Reading a binder site on UMP kinase, one mutant at a time

The target is UMP kinase from Nitrososphaerota, and this is its sequence: MERRIVVKLSGRVFGDDIHLLRDYIDMFYTINDVQPIIVAGGGATARHYINHARASGADESTLDELGIQVSRLNAKLLICAAGDRSYPHVPHTLADVKTAAESGLMVMSGGLYPGQSTNGTAALIAERVGASMFLNATDVDGVYDSDPNIHKDAKIFKTITISKLQDILINNTSIAGGYDLLDIIALKTIQRSLITTRIIRATPDNLENILRHKKTDIGTLIQPD
The binder is a 63-residue miniprotein, and this is the sequence it starts from: SNEELIRQVEEDIAFVKRRIRFRRRALKNPNITPKERKEYERIIKRLKAALKIFKKRKRRLRR

The predicted pose of the binder on its target:
Amino acid sequence: MERRIVVKLSGRVFGDDIHLLRDYIDMFYTINDVQPIIVAGGGATARHYINHARASGADESTLDELGIQVSRLNAKLLICAAGDRSYPHVPHTLADVKTAAESGLMVMSGGLYPGQSTNGTAALIAERVGASMFLNATDVDGVYDSDPNIHKDAKIFKTITISKLQDILINNTSIAGGYDLLDIIALKTIQRSLITTRIIRATPDNLENILRHKKTDIGTLIQPD
Amino acid sequence: SNEELIRQVEEDIAFVKRRIRFRRRALKNPNITPKERKEYERIIKRLKAALKIFKKRKRRLRR
């Protein structure tokens, strides 16, 4: 019996290493008891388009729509890498994601709605498809008690409650490019639906160790209050 | 529209049928390794399950 697992992949995965997507797909396909539902971030390409549009005077909802479109292009790259192991279309709504998940194939999604991050979108998808786990594969090893780029003595929490994480994010929101691991939509969704959530560094090895080898000590485990 | 949804699911059915046929032909290659055989058989099984779901969707869309 296959479990649905939502994985949000950092937009950095869609960078210059053109073979990395296949590495993720091949790794996911080795895991027999999981149906992966992958949410792609927009990455540097999204920032490029958004910076151009902002300089031309675009409003925030237009910037959000551009980010969504780029994340969906990245999801299409995942579909290309997966071939017939993937549902063939990028979903555009939560209902589309649920329909795609019913196929039993891997599902590749980008953003869905303006006004939320792809982290918030991934949490909503996890709720909608009844995912047993949400893995936020990002650019840091886990949740630090302060910004590790500023404070060399920052430490990773092995486990953290939603309330504690929210406190940390409030106290560390001031710095550009800062500590934006989960937005308020993601936190509320995880809490209300009791979604087992882990923040990890995006590597094929980390995901394989969690999903196939059942390792429990990678990154930060987020527990509902 | 409902007509657009029916067209999409028909394309999905055709795609899955084509991929099942391709993978079955690949299984007939005498040089296939045991690992590849296991992988292709697993892909075919999943594609056949997806095909059932797509056919069910098509019936629902036609009422």

UMP kinase transfers a phosphate group to UMP, making UDP. The part of it that matters here combines helix residues Y29, T99, E102 and S103 with loop residues E2, G83 to H89, G104 and L105. It is a mixed surface: acidic at E2, D84 and E102, basic at R85, aromatic at Y29 and Y87, and nonpolar at P88 and L105.

The starting binder meets this surface with two helices. On helix 1, Q8 rests against the target's H89, D12 hydrogen-bonds to H89, F15 lies against D84, and R19 and R23 form salt bridges with D84. On helix 2, R42, I43 and R46 gather around the target's Y29, with R46 also paired to E2. Farther along, L47 meets D84, A50 meets S103 and L105, I53 meets E102, F54 meets Y87 and S103, and R57 reaches Y87 and T99.

Both the structures and the outcomes below are computed, not measured in a laboratory, so every gain or loss is a prediction. Each mutant is compared with the best design so far, and its edits are kept only if it becomes the new best.

What happens if the binder takes F15H/F54L/R57D, one edit on helix 1 and two on helix 2? The calculation strongly disfavors the mutant, and the starting design stays the best. F15 had been against the target's D84, F54 against Y87 and S103, and R57 hydrogen-bonded to Y87 and to the backbone of T99. The mutant's placement is too uncertain for its new contacts to be read. Losing R57's positive charge and F54's aromatic ring may both hurt, but the three edits came together and cannot be separated.

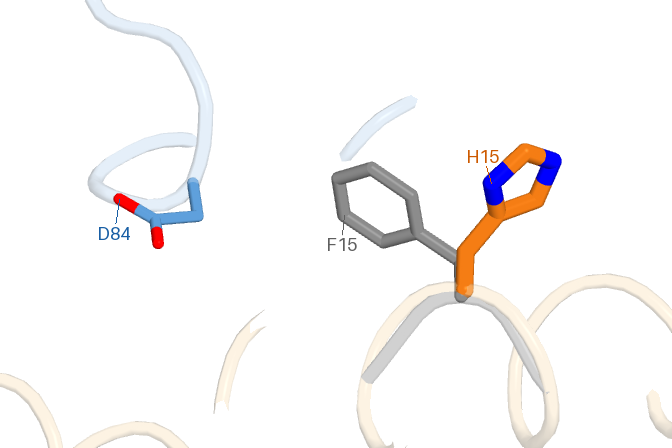
Close-up of F15H laid onto the earlier design's pose, with the old side chain in gray, the new one in orange and the target's D84 in blue. Each close-up shows one of several predicted models, with close polar atoms joined by dashes; the text follows the consensus of the predictions, so the two can differ.

What does I53D do, placing an acid on helix 2 where the binder faces the target's E102? It brings a large predicted loss, and the edit is dropped. I53 had offered a nonpolar side chain to E102. With D53 the model no longer settles on a reliable complex. A likely reason is charge: aspartate and E102 are both negative and should repel each other.

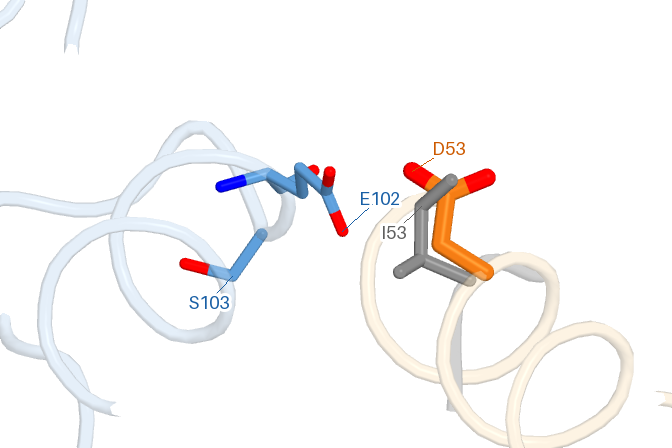
Close-up of I53D, with the target's E102 and S103 drawn.

Now take R42L, on helix 2 beside the target's Y29. Is a charged, hydrogen-bonding residue worth more here than a plain nonpolar one? The calculation favors the edit, and L42 is carried forward. R42 had lain against Y29 and N32, with hydrogen bonds to N32 and to the backbone of Y29. L42 keeps only a marginal contact with N32. The contacts therefore do not explain the gain; they would suggest the opposite.

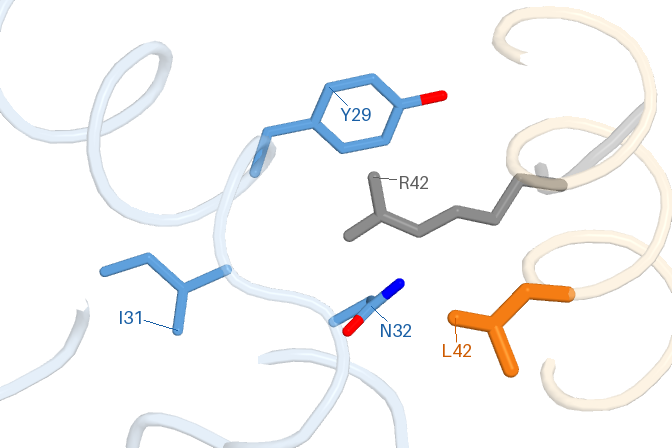
Close-up of R42L, with the target's Y29, I31 and N32 drawn.

Can R19 on helix 1, which faces the target's D84, be replaced by the nonpolar isoleucine of R19I? The calculation says no by a wide margin, and R19 stays. The arginine had both lain against D84 and formed a salt bridge with it. The mutant gives no dependable pose. Isoleucine carries no charge, so the loss probably reflects an acidic target residue left without its partner.

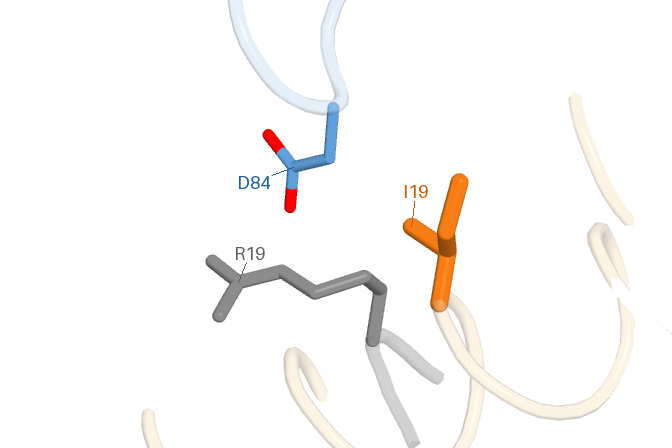
Close-up of R19I, with the target's D84 drawn.

How much does the ring of F54 matter? F54A cuts it back to a methyl group on helix 2. The mutant is heavily disfavored, and the best design so far is unchanged. In that design F54 touches the target's Y87, P88 and H89. Once it is alanine, the predicted complex loses its certainty. The small side chain cannot cover that aromatic and nonpolar patch, which is probably why the edit costs so much.

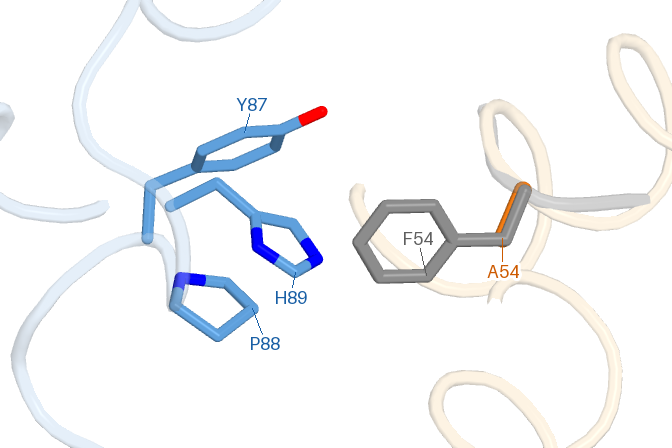
Close-up of F54A laid onto the earlier design's pose, with the target's Y87, P88 and H89 drawn.

E39 sits on helix 2 against the target's Y29. Would histidine, in E39H, serve as well? It is a large predicted loss, and E39 is retained. Yet the listed contact is the same before and after: E39 lies against Y29, and so does H39. The edit removes a negative charge, but nothing in the contacts shows why that should matter so much, so this result stays unexplained.

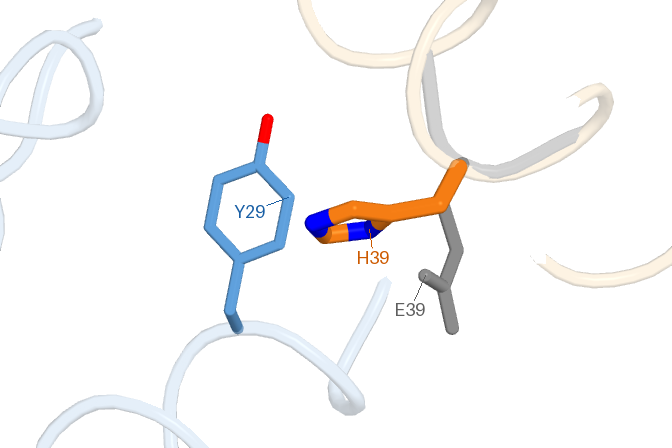
Close-up of E39H, with the old binder laid onto the new pose and the target's Y29 drawn.

What if the aromatic residue at position 15 of helix 1 grows larger, as in F15W? The calculation favors the mutant, and W15 joins L42 in the best design so far. F15 had no lasting contact with the target in the preceding design, whereas W15 reaches D84, P88 and L105. The larger aromatic surface probably accounts for the gain. It comes despite the loss of the salt bridge between the binder's R46 and the target's E2.

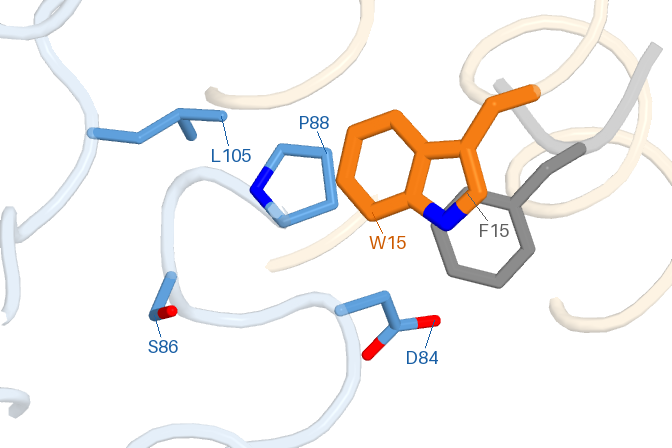
Close-up of F15W, with the target's D84, S86, P88 and L105 drawn.

Consider R19N/R23K/L42V, which alters two D84-facing residues on helix 1 and the Y29-facing residue on helix 2. The result is a severe predicted loss, and all three edits are discarded. Before them, R19 and R23 both formed salt bridges with the target's D84, and L42 rested against Y29. Afterward no pose can be trusted. Asparagine lacks the charge of R19, which fits the loss seen with R19I, but the shares of K23 and V42 remain unknown.

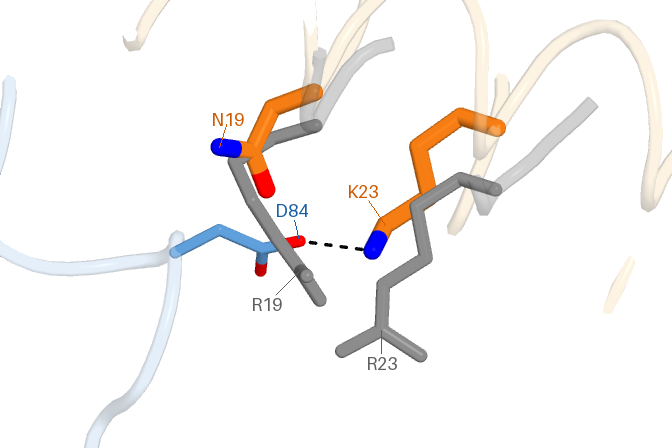
Close-up of R19N and R23K, with the target's D84 drawn.

Next comes A50P/F54R/R57E, three edits along the later part of helix 2. The mutant falls far behind, so none is kept. A50 had touched the target's S103 and L105, F54 had covered Y87 and S103, and R57 had made only slight contact with T99 and E102. The new interface cannot be read with any confidence. Proline tends to disrupt a helix, and arginine has no aromatic ring to replace that of F54, but the trio does not show which edit does the damage.

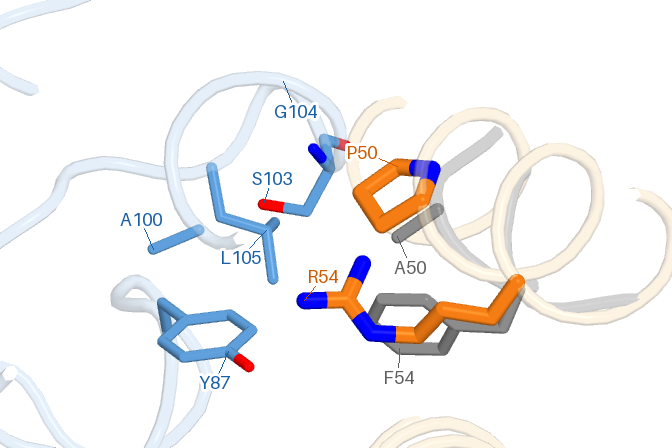
Close-up of F54R and A50P laid onto the earlier design's pose, with the target's Y87, A100, S103, G104 and L105 drawn.

Does the stretch of helix 2 near the target's Y29 and R85 tolerate E39T/I43N/R46K? The mutant is disfavored by a large margin, and the best design so far holds. There, E39 forms a salt bridge with R85, I43 touches Y29 and R85, and R46 lies against Y29 while hydrogen-bonding to its backbone. None of the replacements has a reliable predicted position. Threonine cannot keep the charge pairing with R85, a plausible contributor, though no single edit can be blamed.

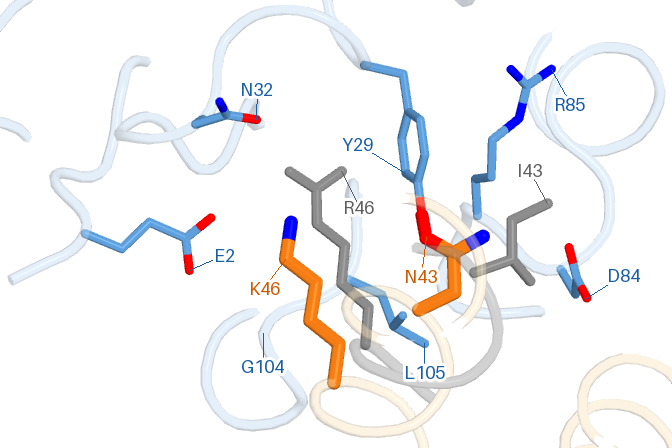
Close-up of R46K and I43N, with the target's E2, Y29, N32, D84, R85, G104 and L105 drawn.

What about a more nonpolar version of the same helix, I43V/R46I/L47V? This too is a large predicted loss, and the edits are abandoned. I43 had contacted the target's Y29 and R85, R46 had used Y29 and its backbone, and L47 had rested against D84. The mutant's complex is not confidently placed. Isoleucine at 46 cannot hydrogen-bond through its side chain, which may contribute, but the two smaller trims at 43 and 47 came with it.

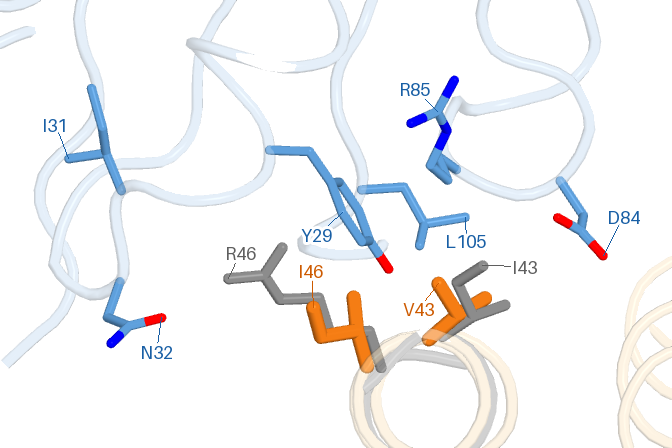
Close-up of R46I and I43V laid onto the earlier design's pose, with the target's Y29, I31, N32, D84, R85 and L105 drawn.

R46A tests position 46 by itself: can a small methyl group stand in for the arginine? The calculation disfavors it strongly, and R46 remains. The arginine's contact with the target's Y29 and its hydrogen bond to the Y29 backbone both vanish, leaving A46 with a faint touch on L105. Alanine is short and has no polar group in its side chain, so the loss fits the missing contacts.

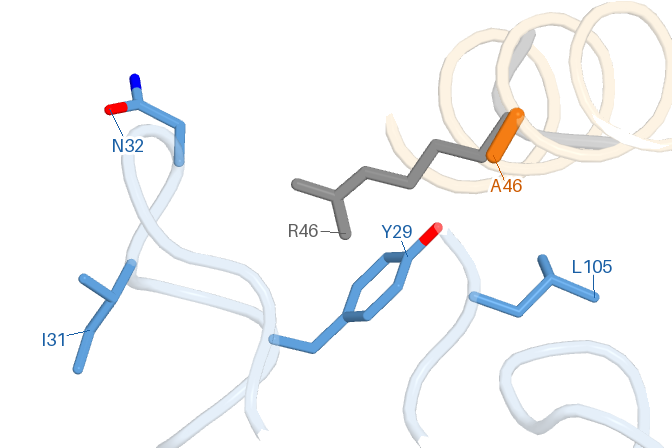
Close-up of R46A, with the target's Y29, I31, N32 and L105 drawn.

And if position 46 becomes a large aromatic residue with a hydroxyl group, as in R46Y? The outcome is level with the best design so far, so the edit is not adopted. The pose shifts. Y46 gives up the Y29 contacts of R46 but hydrogen-bonds to the target's E2 and touches E2, G104 and L105. Elsewhere, D12 gains contact with H89, E39 with Y29 and A49 with S103, while E39 loses its salt bridge with R85, L42 its contact with Y29 and L47 its contact with D84. These exchanges may roughly cancel.

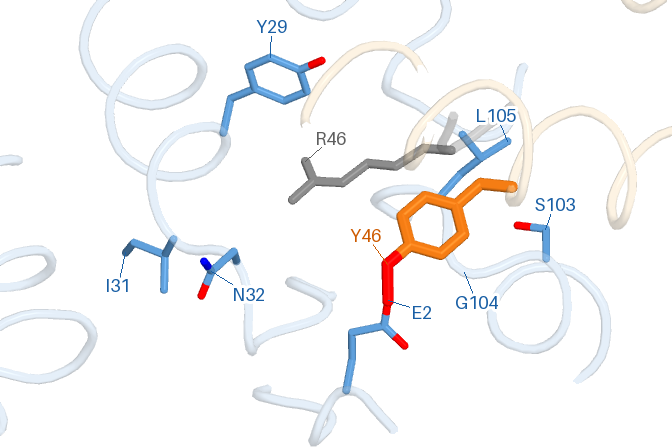
Close-up of R46Y, with the target's E2, Y29, I31, N32, S103, G104 and L105 drawn.

What follows from D12K/E39M/R46E, which changes the charge at three binder positions? A large predicted loss follows, and the best design so far stands. D12 had hydrogen-bonded to the target's H89, E39 had paired with R85, and R46 had served Y29. The binder now takes a different pose: K12 forms a salt bridge with the target's E208, M39 lies against D16 and D17, and E46 finds no lasting partner. The changed charges may no longer suit the original site, but the edits cannot be ranked.

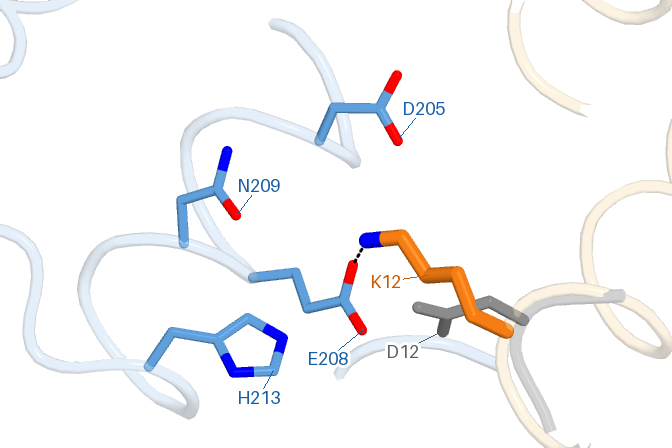
Close-up of D12K, with the old binder laid onto the new pose and the target's D205, E208, N209 and H213 drawn.

Return to position 53 on helix 2, this time with I53F. Does an aromatic ring fit where isoleucine meets the target's E102? The calculation favors it, and F53 is carried forward with L42 and W15. The contact widens from E102 alone to T99, E102 and S103. D12 also gains contact with H89, while F54 gives up S103. The broader nonpolar side chain probably helps by covering more of the target's helix.

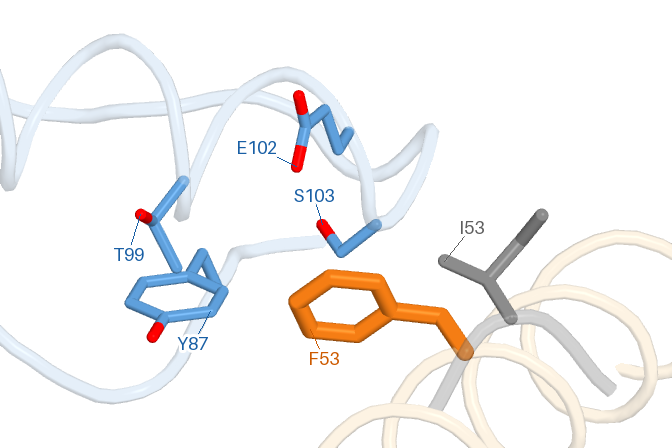
Close-up of I53F, with the target's Y87, T99, E102 and S103 drawn.

How does Y40H/I43T/R46K fare, with all three edits on helix 2? It is a predicted gain, and the three are adopted together. Position 40 has no lasting target contact before or after. I43 had touched the target's Y29 and R85; T43 hydrogen-bonds to Y29. R46 had touched M1 and Y29 and hydrogen-bonded to the backbone of N32; K46 keeps Y29 and forms a salt bridge with E2. E39 also gains contact with Y29. The new polar pairings may explain the gain, but it belongs to the group, not to any one edit.

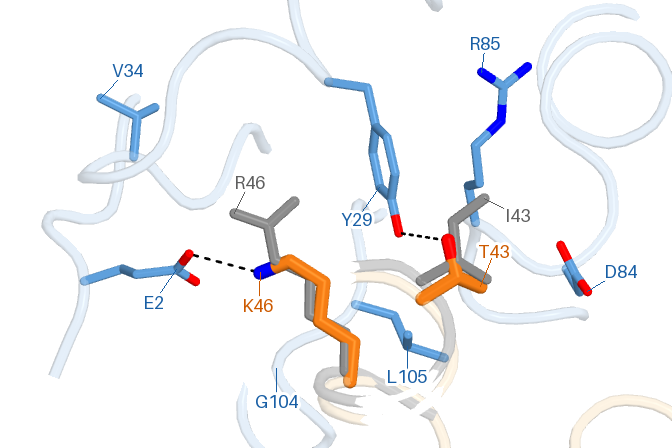
Close-up of R46K and I43T, with the target's E2, Y29, V34, D84, R85, G104 and L105 drawn.

Does the far end of helix 2 need its positive charge? R57Q swaps the arginine for a neutral, polar residue. The calculation sees practically no difference, and R57 is kept. The arginine had rested against the target's T99; Q57 makes only a slight contact with T99 and E102. Since R57 had no charge pairing in this design, removing its charge may cost little.

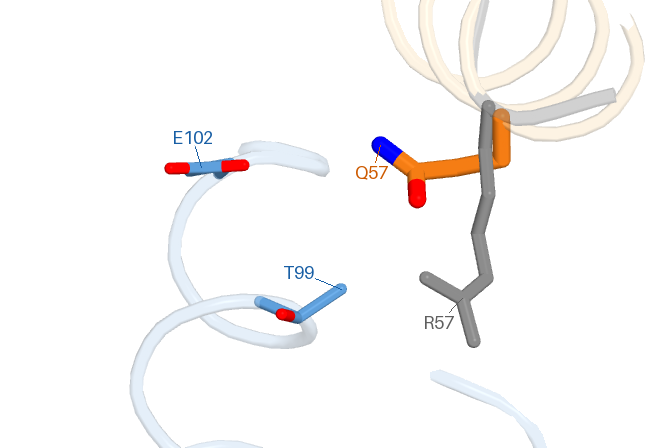
Close-up of R57Q, with the target's T99 and E102 drawn.

Finally, what if R23 on helix 1 has its charge reversed, as in R23E? The mutant is strongly disfavored, and R23 stays. The arginine had formed a salt bridge with the target's D84. Glutamate gives no trustworthy pose, and the likely reason is simple: two negative charges would now face each other.

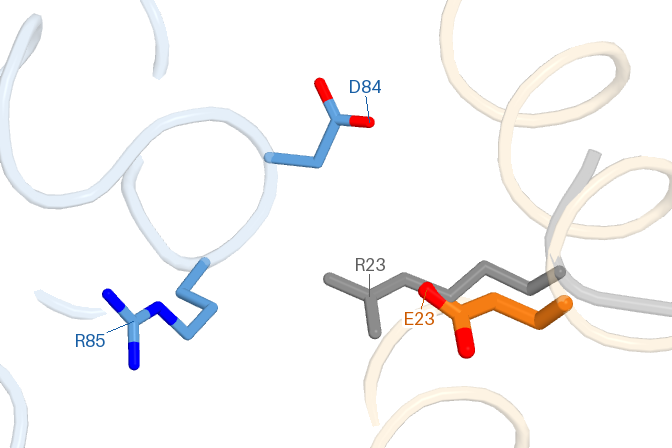
Close-up of R23E, with the target's D84 and R85 drawn.

The overall best is therefore the design carrying F15W, Y40H, R42L, I43T, R46K and I53F. The calculation places it far ahead of the starting design, with a confidently predicted interface. Its sequence is: SNEELIRQVEEDIAWVKRRIRFRRRALKNPNITPKERKEHELTIKKLKAALKFFKKRKRRLRR

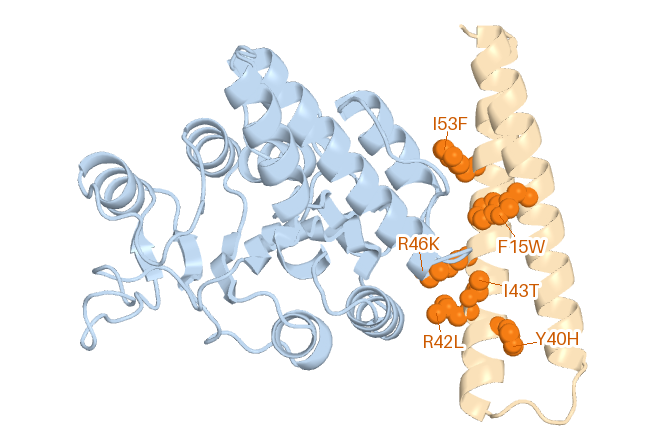
The whole final complex, with the target in pale blue, the binder in pale orange and the side chains that differ from the start shown as orange spheres.

What does this target want from a binder? Around its acidic D84, the predictions favor positive charge on helix 1. R19 and R23 both form salt bridges there. Isoleucine at 19 and glutamate at 23 each bring a large predicted loss on their own, while lysine at 23 was tried only in company and remains unsettled.

Over the nonpolar and aromatic surface, they favor broad aromatic side chains. W15 covers D84 and P88, F54 covers Y87 and P88, and F53 spans T99, E102 and S103. Avoid shrinking F54 to alanine or putting an acid at 53, beside E102.

Near Y29, E2 and R85, the need is mixed. Leucine is favored over arginine at 42, though its contacts do not say why. Position 46 wants a side chain that can reach a polar partner: lysine does well as part of a group, tyrosine matches arginine, and alanine fails. Lysine also appears in a losing group, so its neighbors matter. T43 is favored only alongside H40 and K46. E39 is best kept, since histidine there is costly, and in the final design it pairs with R85.

Some positions leave more room or more doubt. Glutamine at 57 is predicted to do as well as arginine, while acids there were tried only within losing groups. D12 hydrogen-bonds to H89, and A50 touches L105; lysine at 12 and proline at 50 also appeared only in losing groups, so keeping the original residues is the cautious choice, not a proven need.